**Substitutions in a two-helix minibinder against an actinomycete glyoxalase-fold domain**

The target is a glyoxalase/fosfomycin resistance/dioxygenase domain-containing protein from Actinomycetes, and the binder is a 66-residue minibinder. Every structure discussed here is modelled, and every statement about binding is a prediction computed from such a model; nothing has been measured.

Target sequence: MAQKETMQRFTPMLYVKSSYEAVAFYQEVFGVEEIAERTMLLSQVPGMEQVPGAEHVVVYSKLQFADGSGLNVAELSDEGVYAKDGGAVVGNNIHVGLQHTDTAVQKAEFDRLAEGGTVMEPLEEKFWGTVFGIVQDRYGVIWESNCYLKQG

Starting binder sequence: MSRRSERVPLSEEELEALVEMLEPRGEERGDPDSNQEVMVALAIAEDYMDEETQERLEELVDEAFG

Co-folded model of the target and the binder:
Amino acid sequence: MAQKETMQRFTPMLYVKSSYEAVAFYQEVFGVEEIAERTMLLSQVPGMEQVPGAEHVVVYSKLQFADGSGLNVAELSDEGVYAKDGGAVVGNNIHVGLQHTDTAVQKAEFDRLAEGGTVMEPLEEKFWGTVFGIVQDRYGVIWESNCYLKQG
Amino acid sequence: MSRRSERVPLSEEELEALVEMLEPRGEERGDPDSNQEVMVALAIAEDYMDEETQERLEELVDEAFG
Repeated sequence: MAQKETMQRFTPMLYVKSSYEAVAFYQEVFGVEEIAERTMLLSQVPGMEQVPGAEHVVVYSKLQFADGSGLNVAELSDEGVYAKDGGAVVGNNIHVGLQHTDTAVQKAEFDRLAEGGTVMEPLEEKFWGTVFGIVQDRYGVIWESNCYLKQG
Repeated sequence: MSRRSERVPLSEEELEALVEMLEPRGEERGDPDSNQEVMVALAIAEDYMDEETQERLEELVDEAFG
């Protein structure tokens, strides 16, 4: 196995329903590039092309950020090994952190994530020198958005 | 069931191709999560297989990797 000198240690995997649309949404919101050779649709799995809608089910997609970090997306299944008690459960106890240095970028992303979702805490300046907010997007993913203020 | 009615049978040839797809490719690409990619793809694909196909796949995986 080859090892990278600066291997990313944390690789979040987001299981979401409507995974094909979700990948497109995150690409638009975050401006990330999906590496085509790292995206597999159900229609590309041998025999699965006969499943209606298989071309819109993401079995794996890696979204690469400019800083080298990545975010993985896959279809949330009610019947897979990760399901509990007869279905998938969307929880509220894990939040993904977003770090910014530009409040205009922060606000643009936050507002896009909020479309069809729920603002849990609006973006507000905090006494310790950041602008911070929390939003659950339309796919159930909860983002904690933080922007460091220069000079603050 | 949320995704029922779309479960399909696979032929032996399709199952063999699927087992071959499980081979790791991470070292060729320098990406350490290639095995995770295949395992997630398999887990999701099984939700769309009928029970007989799932059982046969499990047998083939045991024969190939057990």

The starting design places two helices and their flanking loops against the target. At one end, binder R7 forms a salt bridge with target E79. Binder V8, L10, A17, L18 and M21 line a largely nonpolar stretch of the target running from M40 through V45, P46, G47 and M48 to V51. At the other end, the target is basic: binder D31, D33 and E37 form salt bridges with target R38, and D33 also reaches target K62. The second binder helix completes the interface, with Q36 against target M13, I44 against V59 and E75, and Y48 against L42 and V51. Each variant below is built on the parent sequence, meaning the best design so far, and replaces it only if predicted to bind better.

The outcome of D33S + E37Q for engagement of the target is predicted to be essentially no change, and the parent sequence stands. Both substitutions remove an acid facing target R38. Binder S33 keeps a hydrogen bond to R38 but loses the salt bridges to R38 and K62, while Q37 still rests on R38 and Y60. The remaining polar and packing contacts may compensate for the lost charge.

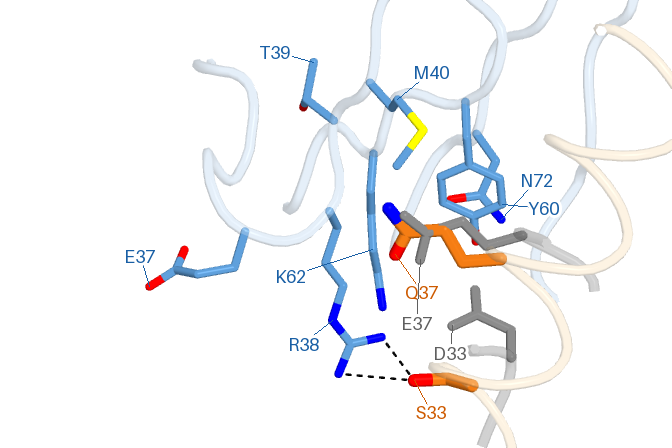
Close-up of D33S and E37Q, with the old side chains in gray, the new ones in orange and target residues including R38, Y60 and K62 in blue. Each close-up shows one of several predicted models, with close polar atoms joined by dashes; a bond that most other predictions lack is treated as absent in the text.

Consider next V8H + A17W + D33L + A45M, which is predicted to weaken binding to the target; the parent sequence is kept. In the parent, binder V8 lies on target Q50 and V51, A17 on P46, and D33 bridges R38 and K62, while A45 makes only slight contact with L42, V45 and M48. The model gives no reliable placement for the variant, so its new contacts cannot be read. The bulk of tryptophan where a small alanine already meets P46 is one possible problem, but the four changes cannot be separated.

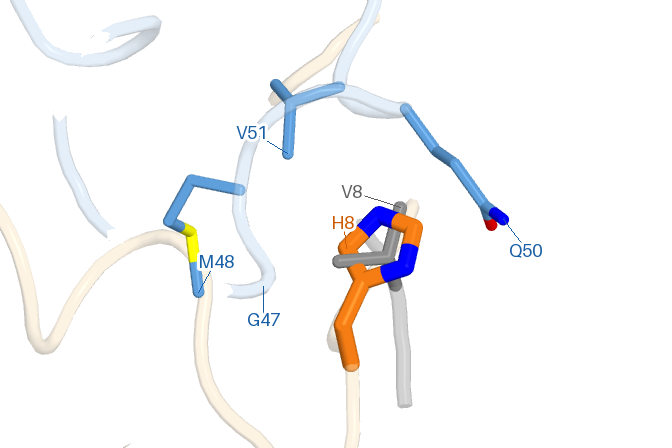
Close-up of V8H with target residues G47, M48, Q50 and V51.

Should E6F + E28R be made, recognition of the target is predicted to improve, and both substitutions enter the parent sequence. Binder E6 only grazes target V51 and P52, whereas F6 packs against both. Binder E28 has no lasting contact; R28 comes near target R38, a pairing of like charges that is unlikely to help by itself. Elsewhere, R25 now packs on target M40, and P32 on Q8 and T11. The aromatic ring at position 6 suits its nonpolar neighbours, a plausible source of the gain, though the two substitutions are not tested apart.

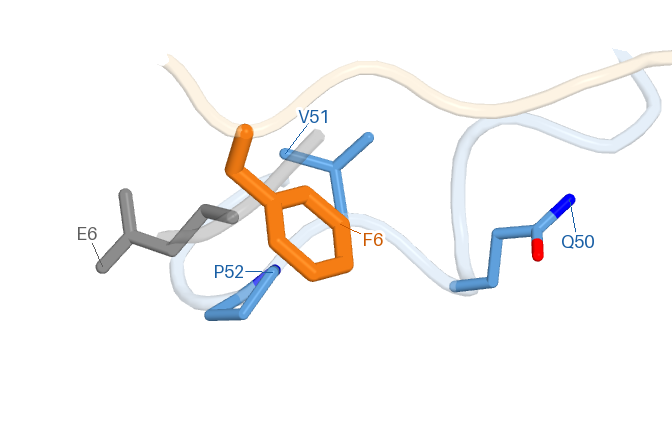
Close-up of E6F with target residues Q50, V51 and P52.

If Q36Y is engineered into this binder, the target is expected to find it a looser partner, so Q36 stays. Here a single substitution is tested. The side chain of binder Q36 hydrogen-bonds to the backbone of target T11 and to N72, and also packs on M13. Y36 retains only the M13 contact, and nearby P32 loses its packing on Q8 and T11. The likely reason is that the aromatic ring does not replace the polar contacts made by the amide.

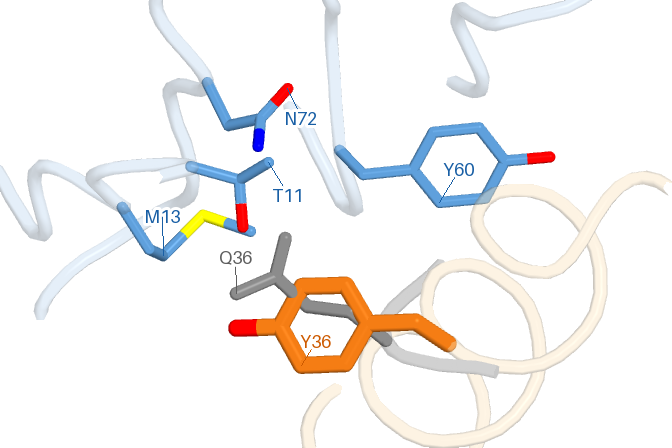
Close-up of Q36Y with target residues T11, M13, Y60 and N72.

The outcome of S5E + R25A + D31F + E37D for engagement of the target is predicted to be a loss, and the parent sequence is unchanged. Binder S5 gives up a hydrogen bond to target E79, and R25 its packing on M40. F31 spreads over R38, T39, M40, Y60 and K62 but no longer offers a salt bridge to R38. D37 exchanges its salt bridge with R38 for one with K62 and still touches Y60. Placing a negative charge at position 5, near the acidic E79, may contribute, yet the combination hides each substitution's share.

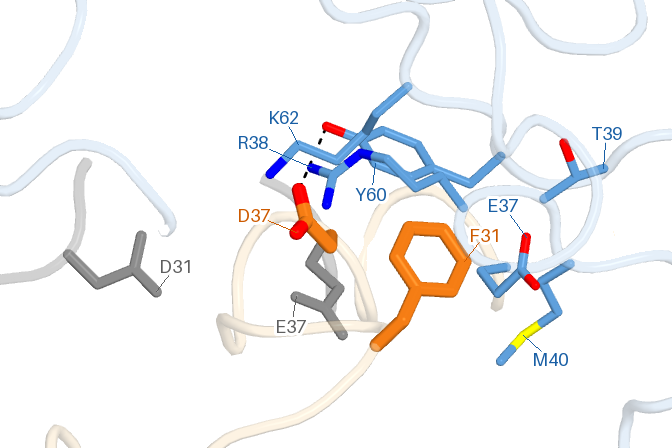
Close-up of D31F and E37D, the old binder laid onto the new pose, with target residues including R38, M40, Y60 and K62.

The next variant is P9I + L18R + R28N + V40T, and it is predicted to bind the target far less well; none of it is carried forward. The parent's P9 forms a hydrogen bond through its backbone to target Q50, L18 packs on V45 and P46, R28 sits near R38, and V40 covers M13 and Y15. No trustworthy pose emerges for the variant. A charged arginine is probably a poor match for the nonpolar V45 and P46, although the other three substitutions could matter as much.

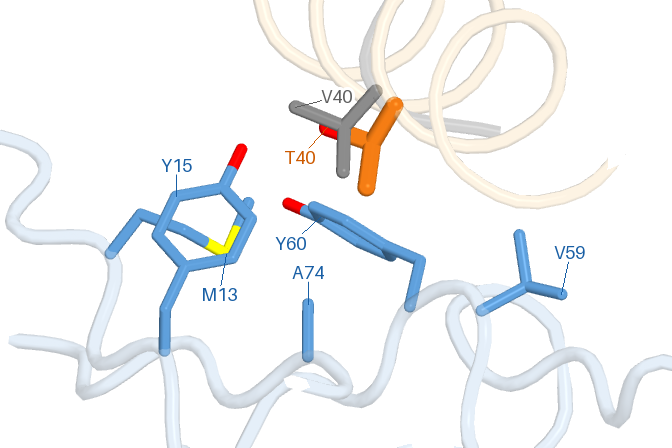
Close-up of V40T with target residues M13, Y15, V59, Y60 and A74.

Should V8K + E14Y be made, recognition of the target is predicted to deteriorate sharply, and the parent sequence remains. Binder V8 packs on target M48, Q50 and V51; E14 lies on P46 and G47, despite having the like-charged E49 close by. Again the variant has no dependable modelled placement. Lysine brings a charge to a mainly nonpolar contact at position 8, which may be unfavourable, but the effect of E14Y cannot be told from it.

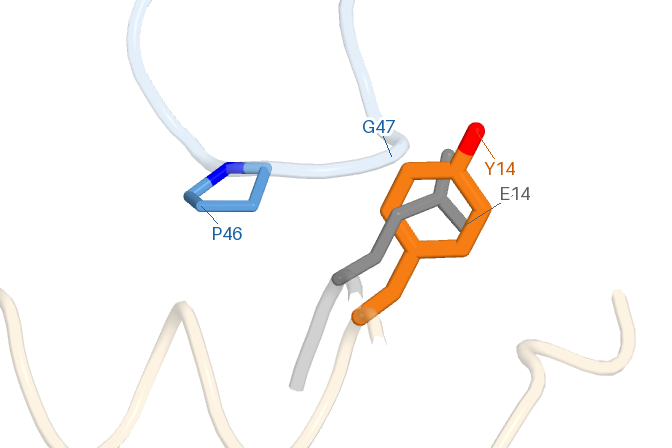
Close-up of E14Y with target residues P46 and G47.

If M21E + D33E + E37V + I44V is engineered into this binder, the target is expected to find it a much looser partner, and the parent sequence stays. Binder M21 packs on target M40, V45 and P46, while I44 packs on V59 and A74. D33 meets T11, K62 and N72, and E37 pairs with R38 beside Y60. The variant's own contacts cannot be read with confidence. Putting a charged glutamate at position 21, among nonpolar target residues, is a likely fault, but not demonstrably the only one.

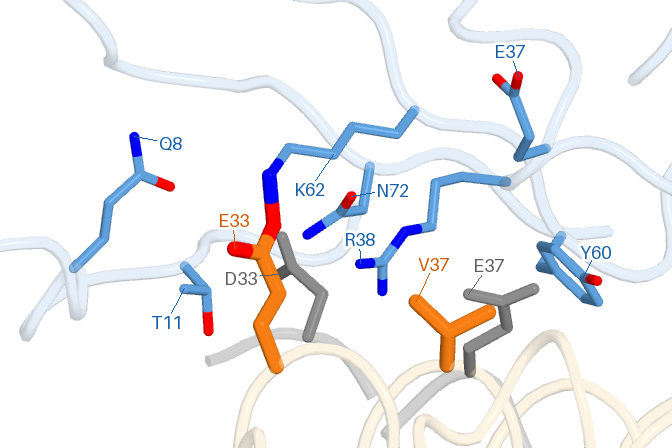
Close-up of D33E and E37V with target residues including T11, R38, Y60, K62 and N72.

The outcome of L10Y + R28K + A43M + D47M for engagement of the target is predicted to be a large loss, and all four parent residues are retained. Binder L10 packs on target G47 and M48, and A43 on Y82. The side chain of D47 hydrogen-bonds to the backbone of V81 and lies on G80; methionine lacks the polar group needed for that bond. R28K keeps the positive charge near R38. With no confident placement for the variant, the contacts cannot show which substitution dominates.

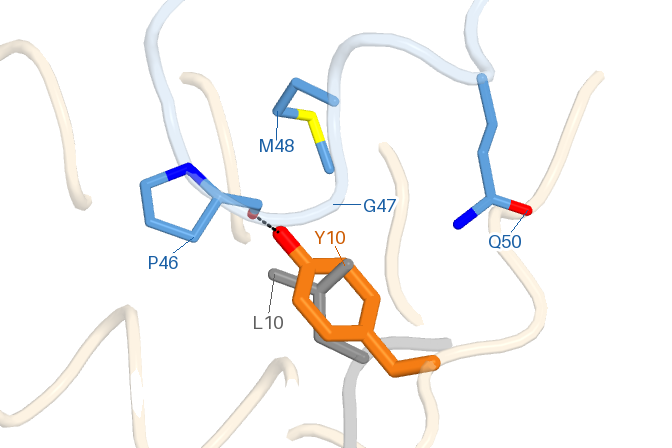
Close-up of L10Y with target residues P46, G47, M48 and Q50.

Turning to R25V + G30I + E37Y + A45G, the prediction is of much weaker binding to the target, and the parent sequence persists. Binder R25 packs on target M40, G30 lightly touches M7, E37 bridges to R38 and packs on Y60, and A45 lies loosely near L42, V45 and M48. The new arrangement is not modelled reliably. These contacts do not single out a cause.

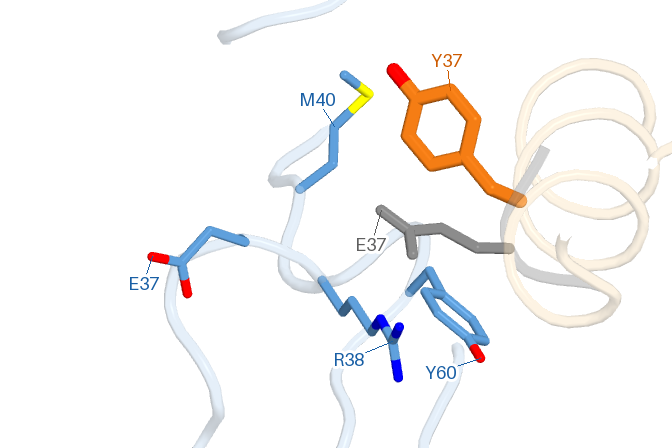
Close-up of E37Y with target residues E37, R38, M40 and Y60.

Should A45I be made, recognition of the target is predicted to improve, and I45 joins the parent sequence. This substitution stands alone, so the gain can be assigned to it. Where A45 makes only slight contact with target L42, V45 and M48, I45 packs firmly on V45 and V59. Binder V40 also gains packing on Y60, while P9 loses its backbone hydrogen bond to Q50. A larger nonpolar side chain probably fills this region better.

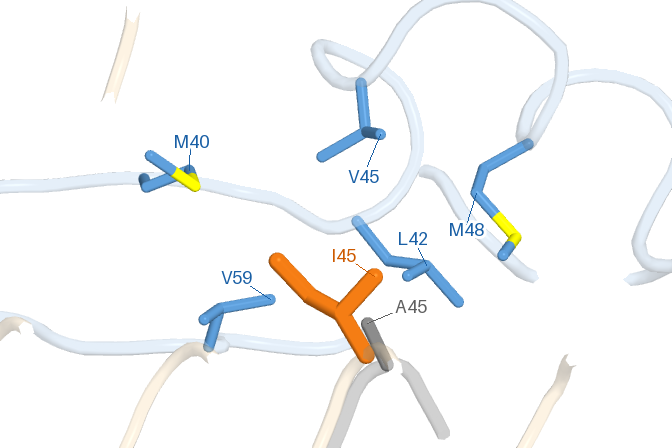
Close-up of A45I with target residues M40, L42, V45, M48 and V59.

If L18I + R29L + A43G + M49L is engineered into this binder, the target is expected to find it a tighter partner, and all four substitutions are carried forward. Binder I18 packs on target V45 and P46, where L18 packs on V45 alone. L49 keeps the contact of M49 with M48. Position 29 has no steady contact before or after, and G43 gives up a faint touch on V81 and Y82. D33 gains a backbone hydrogen bond to R38. The substitutions at 18 and 49 preserve nonpolar character, but the contacts do not reveal which change matters.

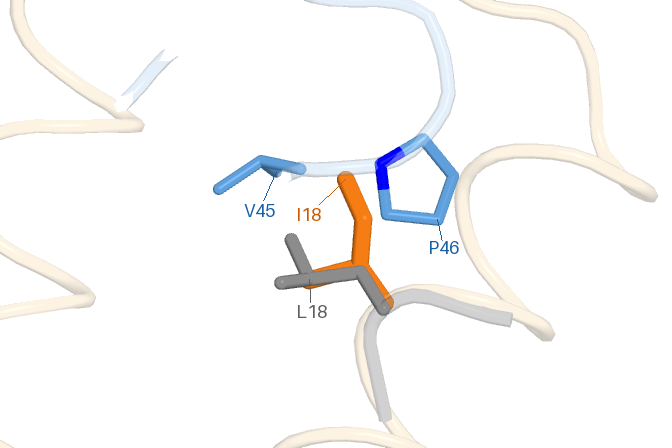
Close-up of L18I with target residues V45 and P46.

The outcome of D33E for engagement of the target is predicted to be a large loss, and D33 is retained. Being a single substitution, it is informative. E33 keeps its charge and its salt bridges with target R38 and K62, but loses the hydrogen bond to N72, the backbone hydrogen bond to R38 and the packing on K62. Binder P32 also loses contact with Q8 and T11. Charge alone is evidently not enough in the model; the longer side chain may disturb the surrounding fit.

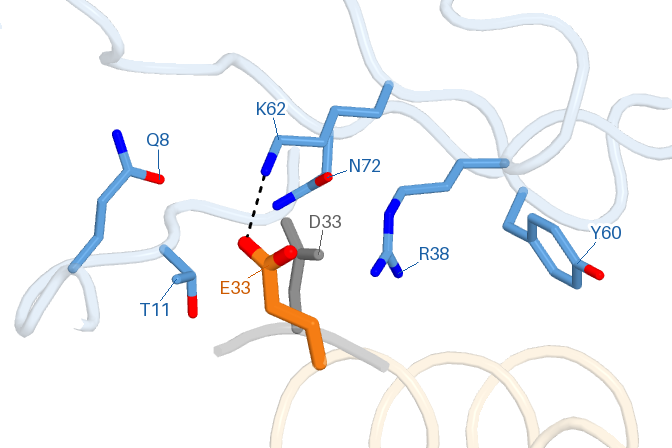
Close-up of D33E with target residues Q8, T11, R38, Y60, K62 and N72.

The variant R4Q + E14K + D31N + Y48F follows, and it is predicted to bind the target far less well, leaving the parent sequence in place. Binder R4 pairs with target E79 and hydrogen-bonds to S77; Q4 instead bonds to the backbone of L76 and packs on S77. K14 still meets P46 and G47, and F48 retains the contacts of Y48 with L42, M48 and V51 while adding V57. N31, however, loses the salt bridges of D31 with R38 and K62. The loss of charge pairing at positions 4 and 31 is a reasonable explanation, though the substitutions are not isolated.

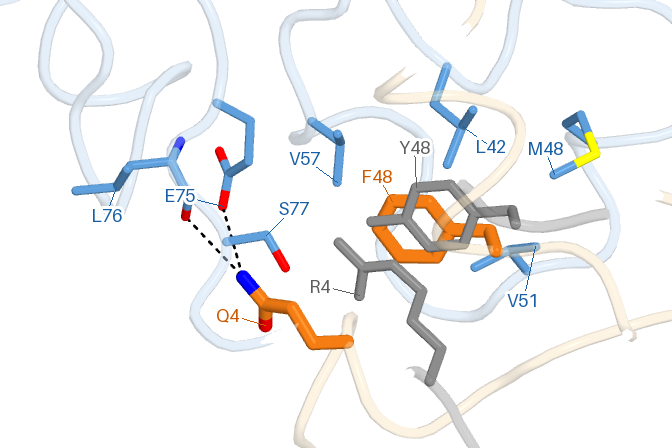
Close-up of R4Q and Y48F with target residues including L42, M48, V51, V57, L76 and S77.

Should V8I + E37K be made, recognition of the target is predicted to deteriorate, and neither substitution is kept. Binder I8 packs on target Q50 just as V8 does. K37 still lies on Y60 but loses the salt bridge of E37 with R38, and R25 no longer packs on M40. Reversing the charge opposite the basic R38 is the more likely weakness, although V8I is not tested separately.

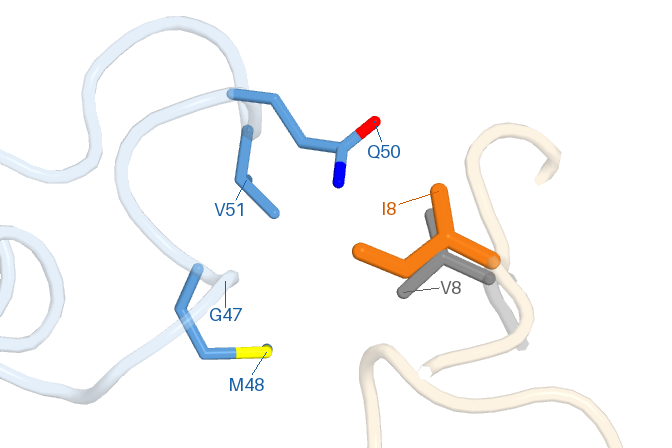
Close-up of V8I with target residues G47, M48, Q50 and V51.

If A41Y is engineered into this binder, the target is expected to find it a much looser partner, so A41 remains. The substitution is made alone. A41 barely meets target V59, whereas Y41 packs on M40, V59 and Y60. Nevertheless, binder M21 loses P46, and P32 loses Q8 and T11. The bulk of tyrosine may gain local contact at the expense of the wider fit.

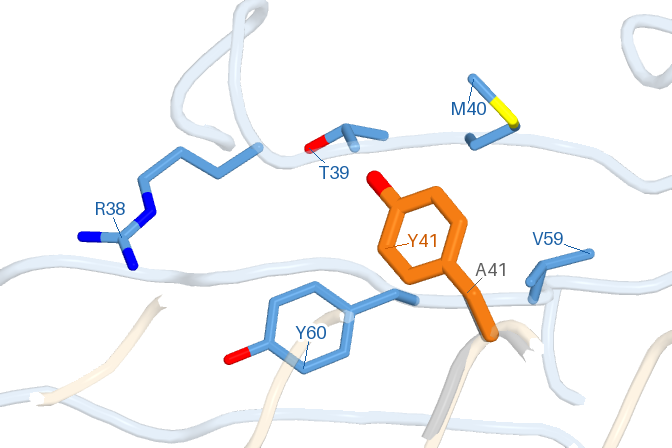
Close-up of A41Y with target residues R38, T39, M40, V59 and Y60.

The outcome of F6Y + E14S + E37A + I45A for engagement of the target is predicted to be a large loss, and the parent sequence is again kept. Binder Y6 holds P52 but not V51, S14 only skims P46 and G47, and A37 keeps Y60 without the salt bridge to R38. A45 retreats from the packing of I45 on V45 and M48 to slight contact. Lost nonpolar bulk at position 45 is a probable contributor, in keeping with A45I tested alone, but the other three substitutions may add to it.

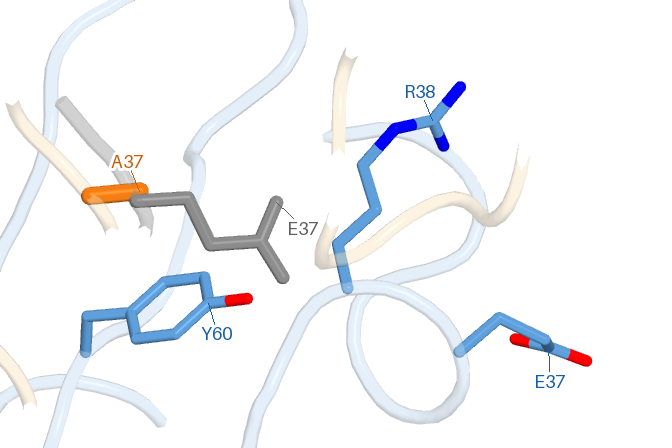
Close-up of E37A with target residues E37, R38 and Y60.

The best design overall is therefore the parent sequence that carries E6F, L18I, E28R, R29L, A43G, A45I and M49L. It is predicted to bind far better than the starting design, with a confidently modelled interface.

Final binder sequence: MSRRSFRVPLSEEELEAIVEMLEPRGERLGDPDSNQEVMVALGIIEDYLDEETQERLEELVDEAFG

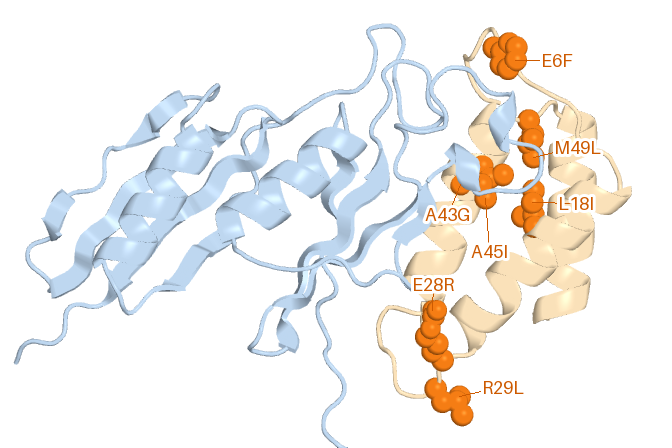
The whole final complex, with the target in pale blue, the binder in pale orange and the side chains that differ from the start as orange spheres.

Taken together, the predictions favor a binder that matches two kinds of surface on this target. Around target V45, P46, M48 and V51, it needs nonpolar side chains of fitting size: V8, L10, I18, M21 and L49 serve here, with F6 reaching V51 and P52. Isoleucine at position 45 has the clearest support, since A45I improves the prediction alone. Charge at positions 8, 18 or 21 appears only in losing combinations, so avoiding it is sensible but not separately proven.

Around target R38 and K62, the predictions favor acids at binder positions 31, 33 and 37. Size matters as well as charge: D33E alone is strongly unfavorable. The requirement is not absolute, because D33S + E37Q leaves the starting design about level, and no substitution at 31 or 37 is tested alone. Q36 is better supported, as its polar contacts with T11 and N72 are not replaced by tyrosine. At the opposite end, R4 suits the acidic E79, though only a combined variant probes it. Finally, added bulk is not a benefit in itself: A41Y gains contacts and is still predicted to bind much less well, so small residues at tight positions are best left small.